Interviewer: The target is a bacterial ribonuclease H, with this sequence: MTTNNQITIYTDGSCTGNPGPGGYAAIICEGDCERTITGSETETTNNRMELSAAIAAFKALDQSKSSVRVVTDSQYLSKGMTTWISDWKAKGWRGSSGKAVKNADLWRELDELSAQHDVSWEWVRGHSGNELNERVHALAMRANGVGSSS

The starting design is a minibinder of 78 residues: QNYSPLQREALAFYEELRRAARRRGLKPTTPAWQRLEAIERRVRDFPGPLPPEIFEELDNVSKMLRTAAERLAERAAQ

Predicted starting complex, target first:
């Protein structure tokens, strides 16, 4: 007896040099269906690619409210969405120094997109044997051009 | 020692990364491992609220350690 249908999203980002060339990937699992999203940037950071992966995944979802579980090996992404974001919003996206929160442009976009759904954020250890996390990592590196040919 | 909740979380993440690096055969002289140790010292000695940038640094080091471990495994397979 199946009681829940949930969309599960695996995200990862990659960046050479940091800053430098980067790639991102997401794998969206819904029922028996799986699809992948990738993208790249010529000058970026690891954390911007982590955020971009999540943003791209949410943009690919239907606008209908869904139950979404996001799995990431990024503490930055998971803690940002579960712990830091409410304070950032309350303070107008400024840190304790009065300067804008780093990557506030992407954080605001992710917040707006994810608010359309019931989202949980789950952190997993990278390279811990989680098959889909390993696959999304490889996709992100491939999008970055690492190991890509022709 | 009276660590804040965020210091405790950062130190727990540090320990996970150190254990994983050792398990994968990396040596403490590995540049990413040395950066990890430097972060741990800053976390222990941080005088006020731990800034989110510490978790950025730990995530970056985690990816560097992962890459180093993959390269080591590739050489061992040749």
């Amino acid at each position: 007896m199946t009681t829940n249908n949930q969309i599960t999203i695996y995200t990862d980002g990659s960046c050479t040099g940091n800053p430098g060339p980067g790639g991102y990937a997401a794998i969206i699992c819904e029922g028996d269906c799986e699809r992948t999203i990738t993208g790249s940037e010529t000058e970026t950071t690891n954390n911007r690619m982590e955020l971009s992966a999540a943003i791209a995944a949410f943009k690919a979802l239907d606008q209908s409210k869904s139950s979404v579980r996001v799995v990431t090996d990024s503490q930055y992404l998971s803690k940002g969405m579960t712990t830091w974001i409410s304070d950032w919003k309350a303070k107008g996206w400024r840190g304790s120094s009065g300067k804008a929160v780093k990557n506030a442009d992407l954080w605001r976009e992710l917040d707006e997109l994810s608010a359309q759904h019931d989202v949980s954020w789950e952190w997993v250890r990278g390279h811990s044997g989680n098959e889909l996390n390993e696959r999304v990592h490889a996709l992100a590196m491939r999008a970055n051009g690492v190991g890509s040919s022709s | 020692q009276n660590y804040s909740p965020l210091q405790r979380e950062a130190l727990a993440f540090y320990e996970e990364l150190r254990r994983a690096a050792r398990r994968r055969g990396l040596k403490p002289t590995t540049p990413a491992w040395q950066r990890l140790e430097a972060i741990e010292r800053r976390v222990r000695d941080f005088p006020g609220p731990l800034p989110p940038e510490i978790f950025e640094e730990l995530d970056n080091v985690s990816k560097m350690l992962r890459t180093a471990a993959e390269r080591l495994a590739e050489r061992a397979a040749q």

Where do the two meet?

Designer: Every structure and effect described here is computed, not measured. The binder's third helix lays Lys63 and Arg66 against an acidic patch, the target's Asp12, Glu50 and Asp73, and its early turns rest on the target's Trp84. The first helix runs past the target's Lys79, Trp123, Arg125 and His127.

Interviewer: The first candidate has arginine in place of Lys27, in a binder loop. What happens?

Designer: The calculation is essentially indifferent, so the start remains the running best. Neither side chain keeps a contact with the target. The binder's Arg66 picks up a salt bridge to the target's Glu134, without evident benefit.

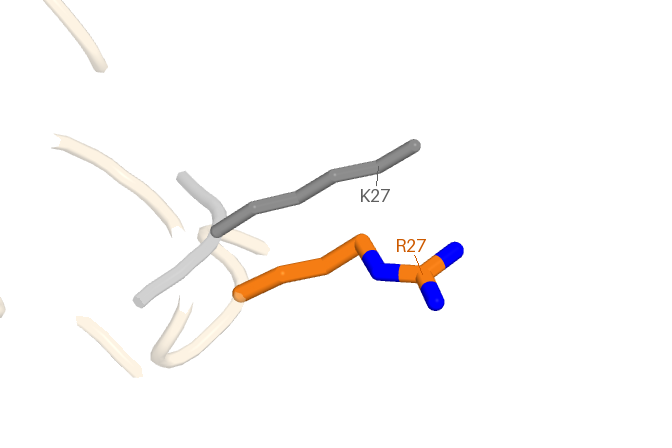
Arginine in place of Lys27, with the old side chain gray and the new one orange; target residues, blue in close-ups, are too distant to appear here. Each close-up shows one of several predicted models, with close polar atoms joined by dashes; the text counts only contacts that most of the models share.

Interviewer: What about tyrosine in place of Phe13 and valine in place of Glu16, on the first helix?

Designer: The pair is favored by the calculation and becomes the running best. Tyrosine lies against the target's Gln75 and Trp123, as phenylalanine does. Valine gives up a salt bridge to the target's Arg125 but still leans on it, so that charge pair seems dispensable. Elsewhere, binder Arg66 gains a bridge to target Glu134, while binder Arg23 comes near the similarly charged Arg125. Neither mutation can take the credit alone.

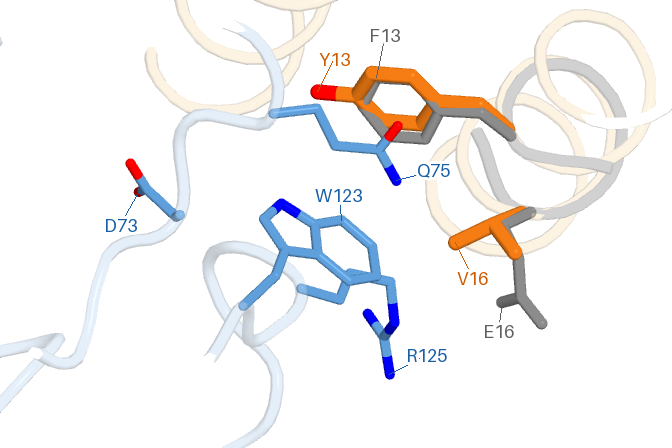
Tyrosine in place of Phe13 and valine in place of Glu16, with the target's Gln75, Trp123 and Arg125.

Interviewer: How about aspartate in place of Val16, with histidine in place of Lys63?

Designer: That candidate is disfavored. Aspartate restores the salt bridge to the target's Arg125, but the lysine's bridges to the target's Asp12, Glu50 and Asp73 disappear, along with its hydrogen bond to the Gly13 backbone. Histidine, shorter and mostly neutral, touches target Asn46 and hydrogen-bonds to Glu50. Binder Arg66 also loses target Glu134. Poorer charge pairing at the acidic patch is the likely cost.

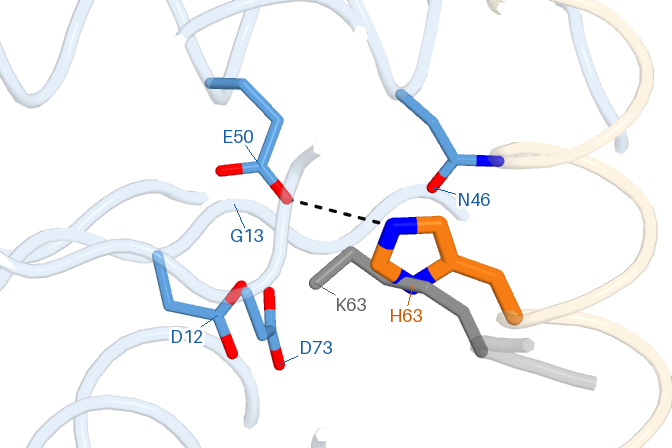
Histidine in place of Lys63, among the target's Asp12, Asn46, Glu50 and Asp73.

Interviewer: And glutamine in place of Asn60, on the third helix?

Designer: The calculation disfavors it, and asparagine stays. In the running best, Asn60 only grazes the target's Asn18 and Asn46, and glutamine holds no lasting contact. The extra methylene may misplace the amide, though such faint contacts explain little.

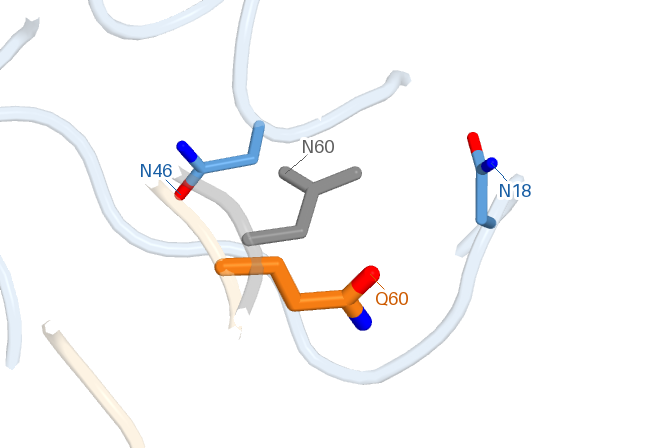
Glutamine in place of Asn60, near the target's Asn18 and Asn46.

Interviewer: On the same helix, what comes of isoleucine in place of Pro52 and asparagine in place of Asp59?

Designer: They are strongly disfavored. In the running best, Pro52 rests on the target's Trp84, while Asp59 hydrogen-bonds to the target's Ser74 and the backbone of Gln75 and Tyr76. The candidate cannot be placed reliably, so its contacts are unknown. A carboxylate accepts hydrogen bonds from backbone amides particularly well, and asparagine may be a poor substitute, but losing proline could also matter.

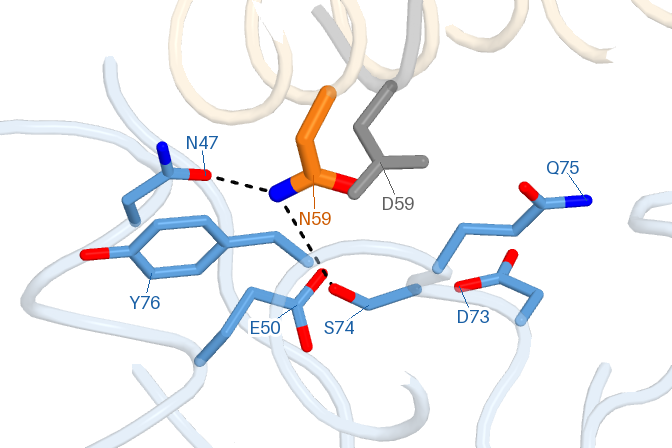
Asparagine in place of Asp59, beside the target's Ser74, Gln75 and Tyr76.

Interviewer: Take tryptophan in place of Tyr13, with serine in place of Arg66. How does that fare?

Designer: It is heavily disfavored, with no dependable arrangement of the complex. Arg66 in the running best forms salt bridges with the target's Asp73 and Glu134 and lies against its His127 and His137. Serine has neither that reach nor that charge. Tryptophan might also crowd the target's Gln75 and Trp123, and the two effects cannot be separated.

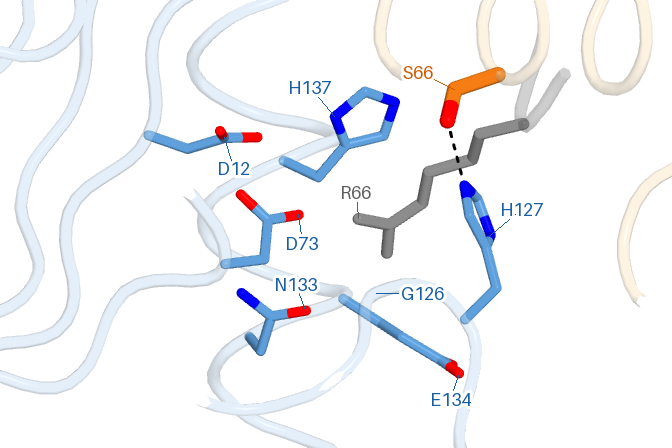
Serine in place of Arg66, with the target's Asp73, His127, Glu134 and His137.

Interviewer: What about aspartate in place of Arg24 and tryptophan in place of Phe46?

Designer: The calculation favors this candidate, and both mutations join the running best. On the first helix, arginine's hydrogen bond to the target's His127 gives way to a glancing touch from aspartate. Position 46, in a binder loop, has no stable target contact either way. The binder's Phe55 and Asp59 now settle against the target's Gln75, which may reflect a small shift in seating, but the mutated residues' own contacts don't explain the gain.

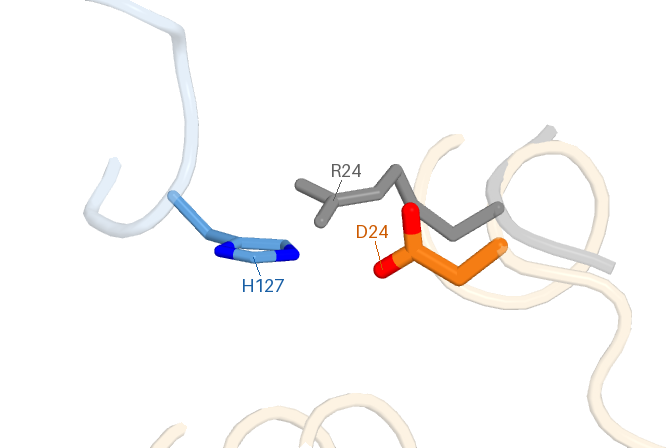
Aspartate in place of Arg24, near the target's His127.

Interviewer: Then tyrosine in place of Asp24, with glutamine in place of Asp59?

Designer: That pair is disfavored by a wide margin, and its position on the target is uncertain. Asp24 has little contact to lose, so suspicion falls on position 59. A longer, neutral side chain there would probably disturb the hydrogen bonds around the target's Ser74.

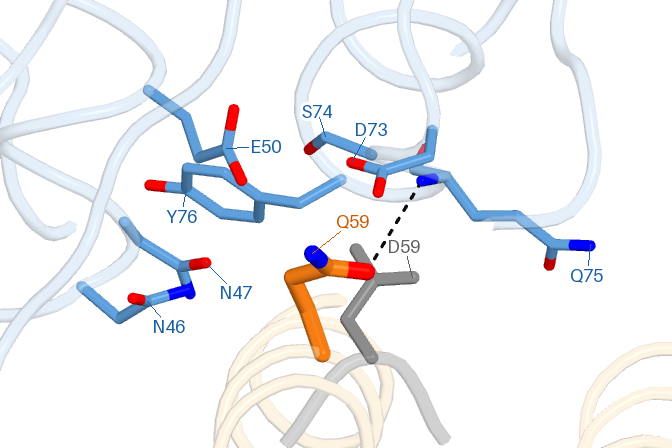
Glutamine in place of Asp59, with the target's Ser74, Gln75 and Tyr76.

Interviewer: What does arginine in place of Glu9 do, early in the first helix?

Designer: On its own it is strongly disfavored. Glutamate lies against the target's Lys79 and forms a salt bridge with it. No trustworthy structure emerges with arginine, but a long, positive side chain facing that lysine would plausibly bring repulsion and crowding.

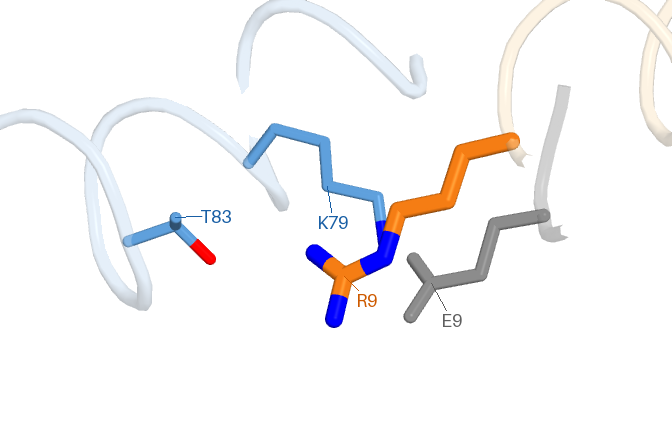
Arginine in place of Glu9, near the target's Lys79 and Thr83.

Interviewer: And tyrosine in place of Val16, together with glutamine in place of Glu70?

Designer: The calculation disfavors them. Tyrosine keeps contact with the target's Arg125 and adds a hydrogen bond to its Gly126 backbone, while glutamine, on the third helix, loses a faint contact with its His137. The binder's Ala20 and Arg23 also part from Arg125, and its Arg66 loses a hydrogen bond to His137. The large ring may gain its bond at its neighbors' expense.

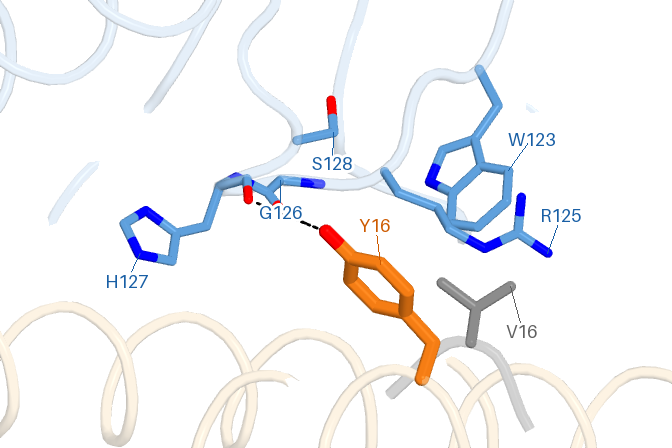
Tyrosine in place of Val16, beside the target's Trp123, Arg125 and Gly126.

Interviewer: How does serine in place of Glu9 fare?

Designer: It is favored by the calculation and is carried into the running best. A hydrogen bond to the target's Lys79 replaces the salt bridge and packing, and binder Asp59 stops packing against target Gln75. Taken with the arginine result, this suggests that position 9 needs no negative charge, and that a small polar group fits beside the lysine better than a long charged one.

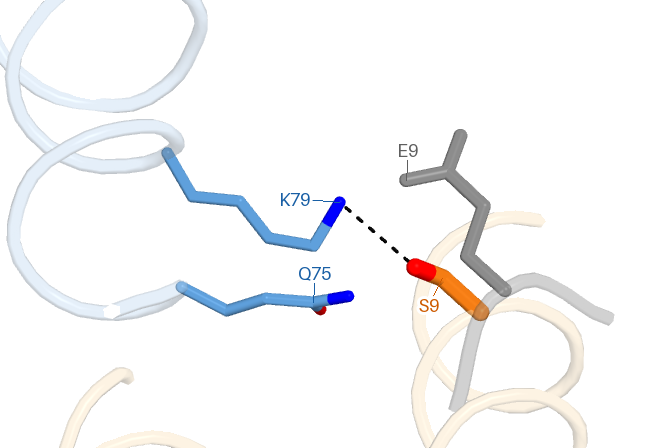
Serine in place of Glu9, with the target's Gln75 and Lys79.

Interviewer: What of serine in place of Asp24 and leucine in place of Pro52?

Designer: They are sharply disfavored. Serine drops a marginal contact with the target's His127, and leucine sits against the target's Trp84 and Trp88 just as proline does. Those contacts don't account for so large an effect. Proline's rigid ring may help set the start of the third helix, though that is an inference from paired mutations.

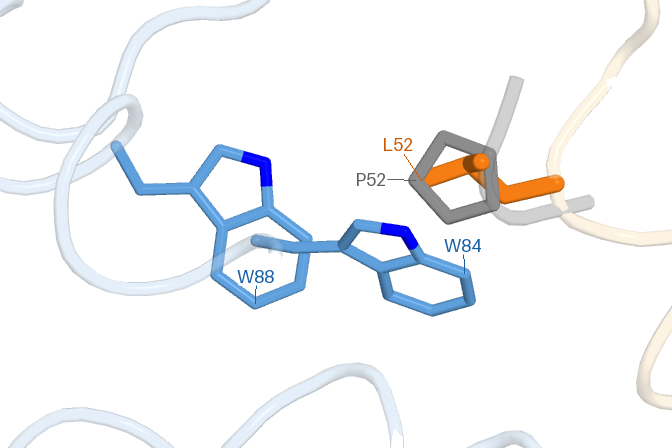
Leucine in place of Pro52, beside the target's Trp84 and Trp88.

Interviewer: Suppose the candidate has tryptophan in place of Tyr13 and arginine in place of Glu56?

Designer: The calculation strongly disfavors it and gives no reliable placement. In the running best, Glu56 reaches from the third helix to hydrogen-bond with the target's Asn47 and pair with its Lys102. Arginine would set positive against positive, a plausible penalty, although tryptophan may contribute too.

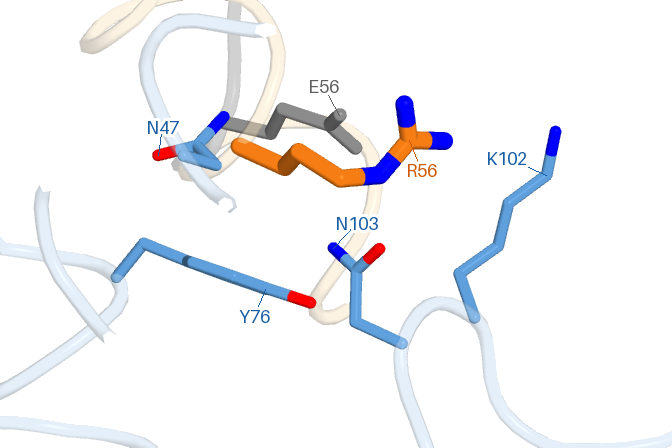
Arginine in place of Glu56, with the target's Asn47, Tyr76 and Lys102.

Interviewer: And tryptophan in place of Tyr13 with isoleucine in place of Lys63?

Designer: This too is heavily disfavored, and the new contacts are unresolved. Isoleucine cannot supply lysine's salt bridges and would put a hydrocarbon among the target's carboxylates. Every candidate with Trp13 fares badly, but each also alters a charged interface residue, so the ring's own effect is unknown.

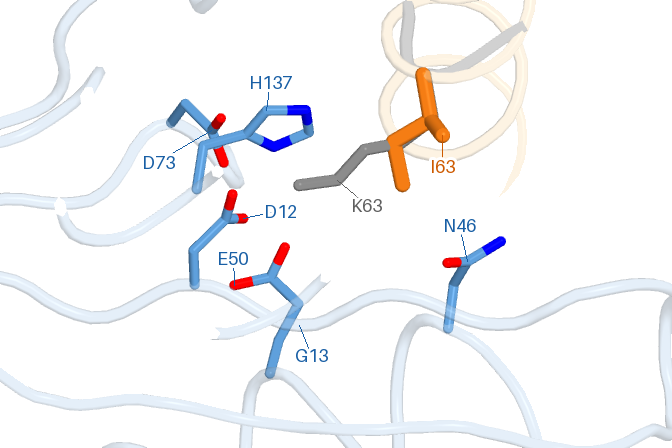
Isoleucine in place of Lys63, overlaid on the earlier design's pose, with the target's Asp12, Glu50 and Asp73.

Interviewer: What about threonine in place of Asp59 and tyrosine in place of Arg66?

Designer: The pair is disfavored by a large margin, leaving no credible geometry to inspect. Threonine lacks the carboxylate that meets the target's Ser74 and nearby backbone, and tyrosine lacks the charge that pairs with the target's Asp73 and Glu134. Either loss could be responsible.

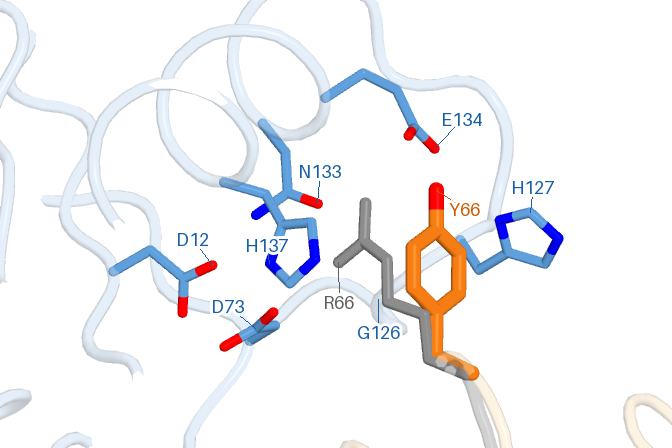
Tyrosine in place of Arg66, overlaid on the earlier design's pose, with the target's Asp73, His127, Glu134 and His137.

Interviewer: On the second helix, what follows from leucine in place of Ile39 and alanine in place of Asp45?

Designer: They are neither favored nor disfavored, and the running best stands. Neither position engages the target consistently, before or after, which fits the lack of change.

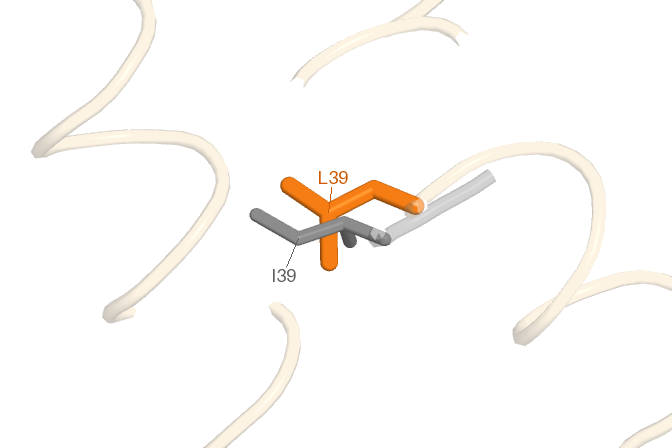
Leucine in place of Ile39, with no target residue near enough to show.

Interviewer: Which design comes out best overall?

Designer: The one carrying Ser9, Tyr13, Val16, Asp24 and Trp46. It is strongly favored over the start, and its interface is predicted with confidence. Its sequence is: QNYSPLQRSALAYYEVLRRAARRDGLKPTTPAWQRLEAIERRVRDWPGPLPPEIFEELDNVSKMLRTAAERLAERAAQ

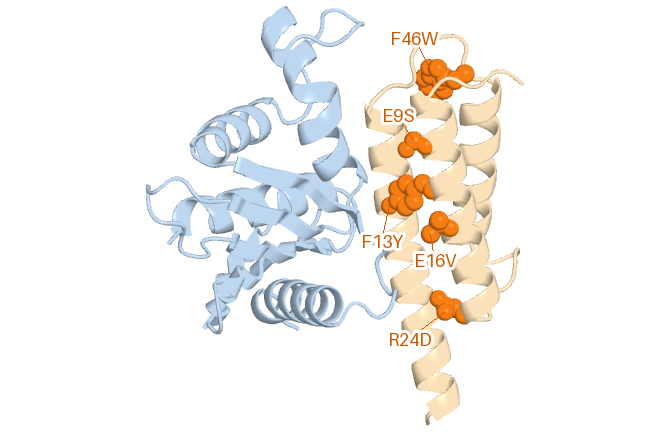
The whole final complex, with the target pale blue, the binder pale orange and side chains that differ from the start as orange spheres.

Interviewer: So what does this target want from a binder?

Designer: The predictions favor a third helix with long, positive side chains, Lys63 and Arg66, facing the target's acidic patch. They favor the short carboxylate of Asp59 at the target's Ser74 and neighboring backbone, Glu56 opposite its Lys102, Pro52 and Phe55 against its Trp84, and asparagine over glutamine at binder position 60. Much of this rests on paired mutations, and the case for Phe55 on contacts alone.

On the first helix, they favor a small polar serine at position 9, and the combination of aromatic Tyr13 on the target's Trp123 with compact Val16 on its Arg125. The changes to avoid, on these predictions, are arginine facing the target's lysines, loss of charge at binder positions 59, 63 or 66, and replacement of the binder's Pro52 with a larger hydrophobic residue.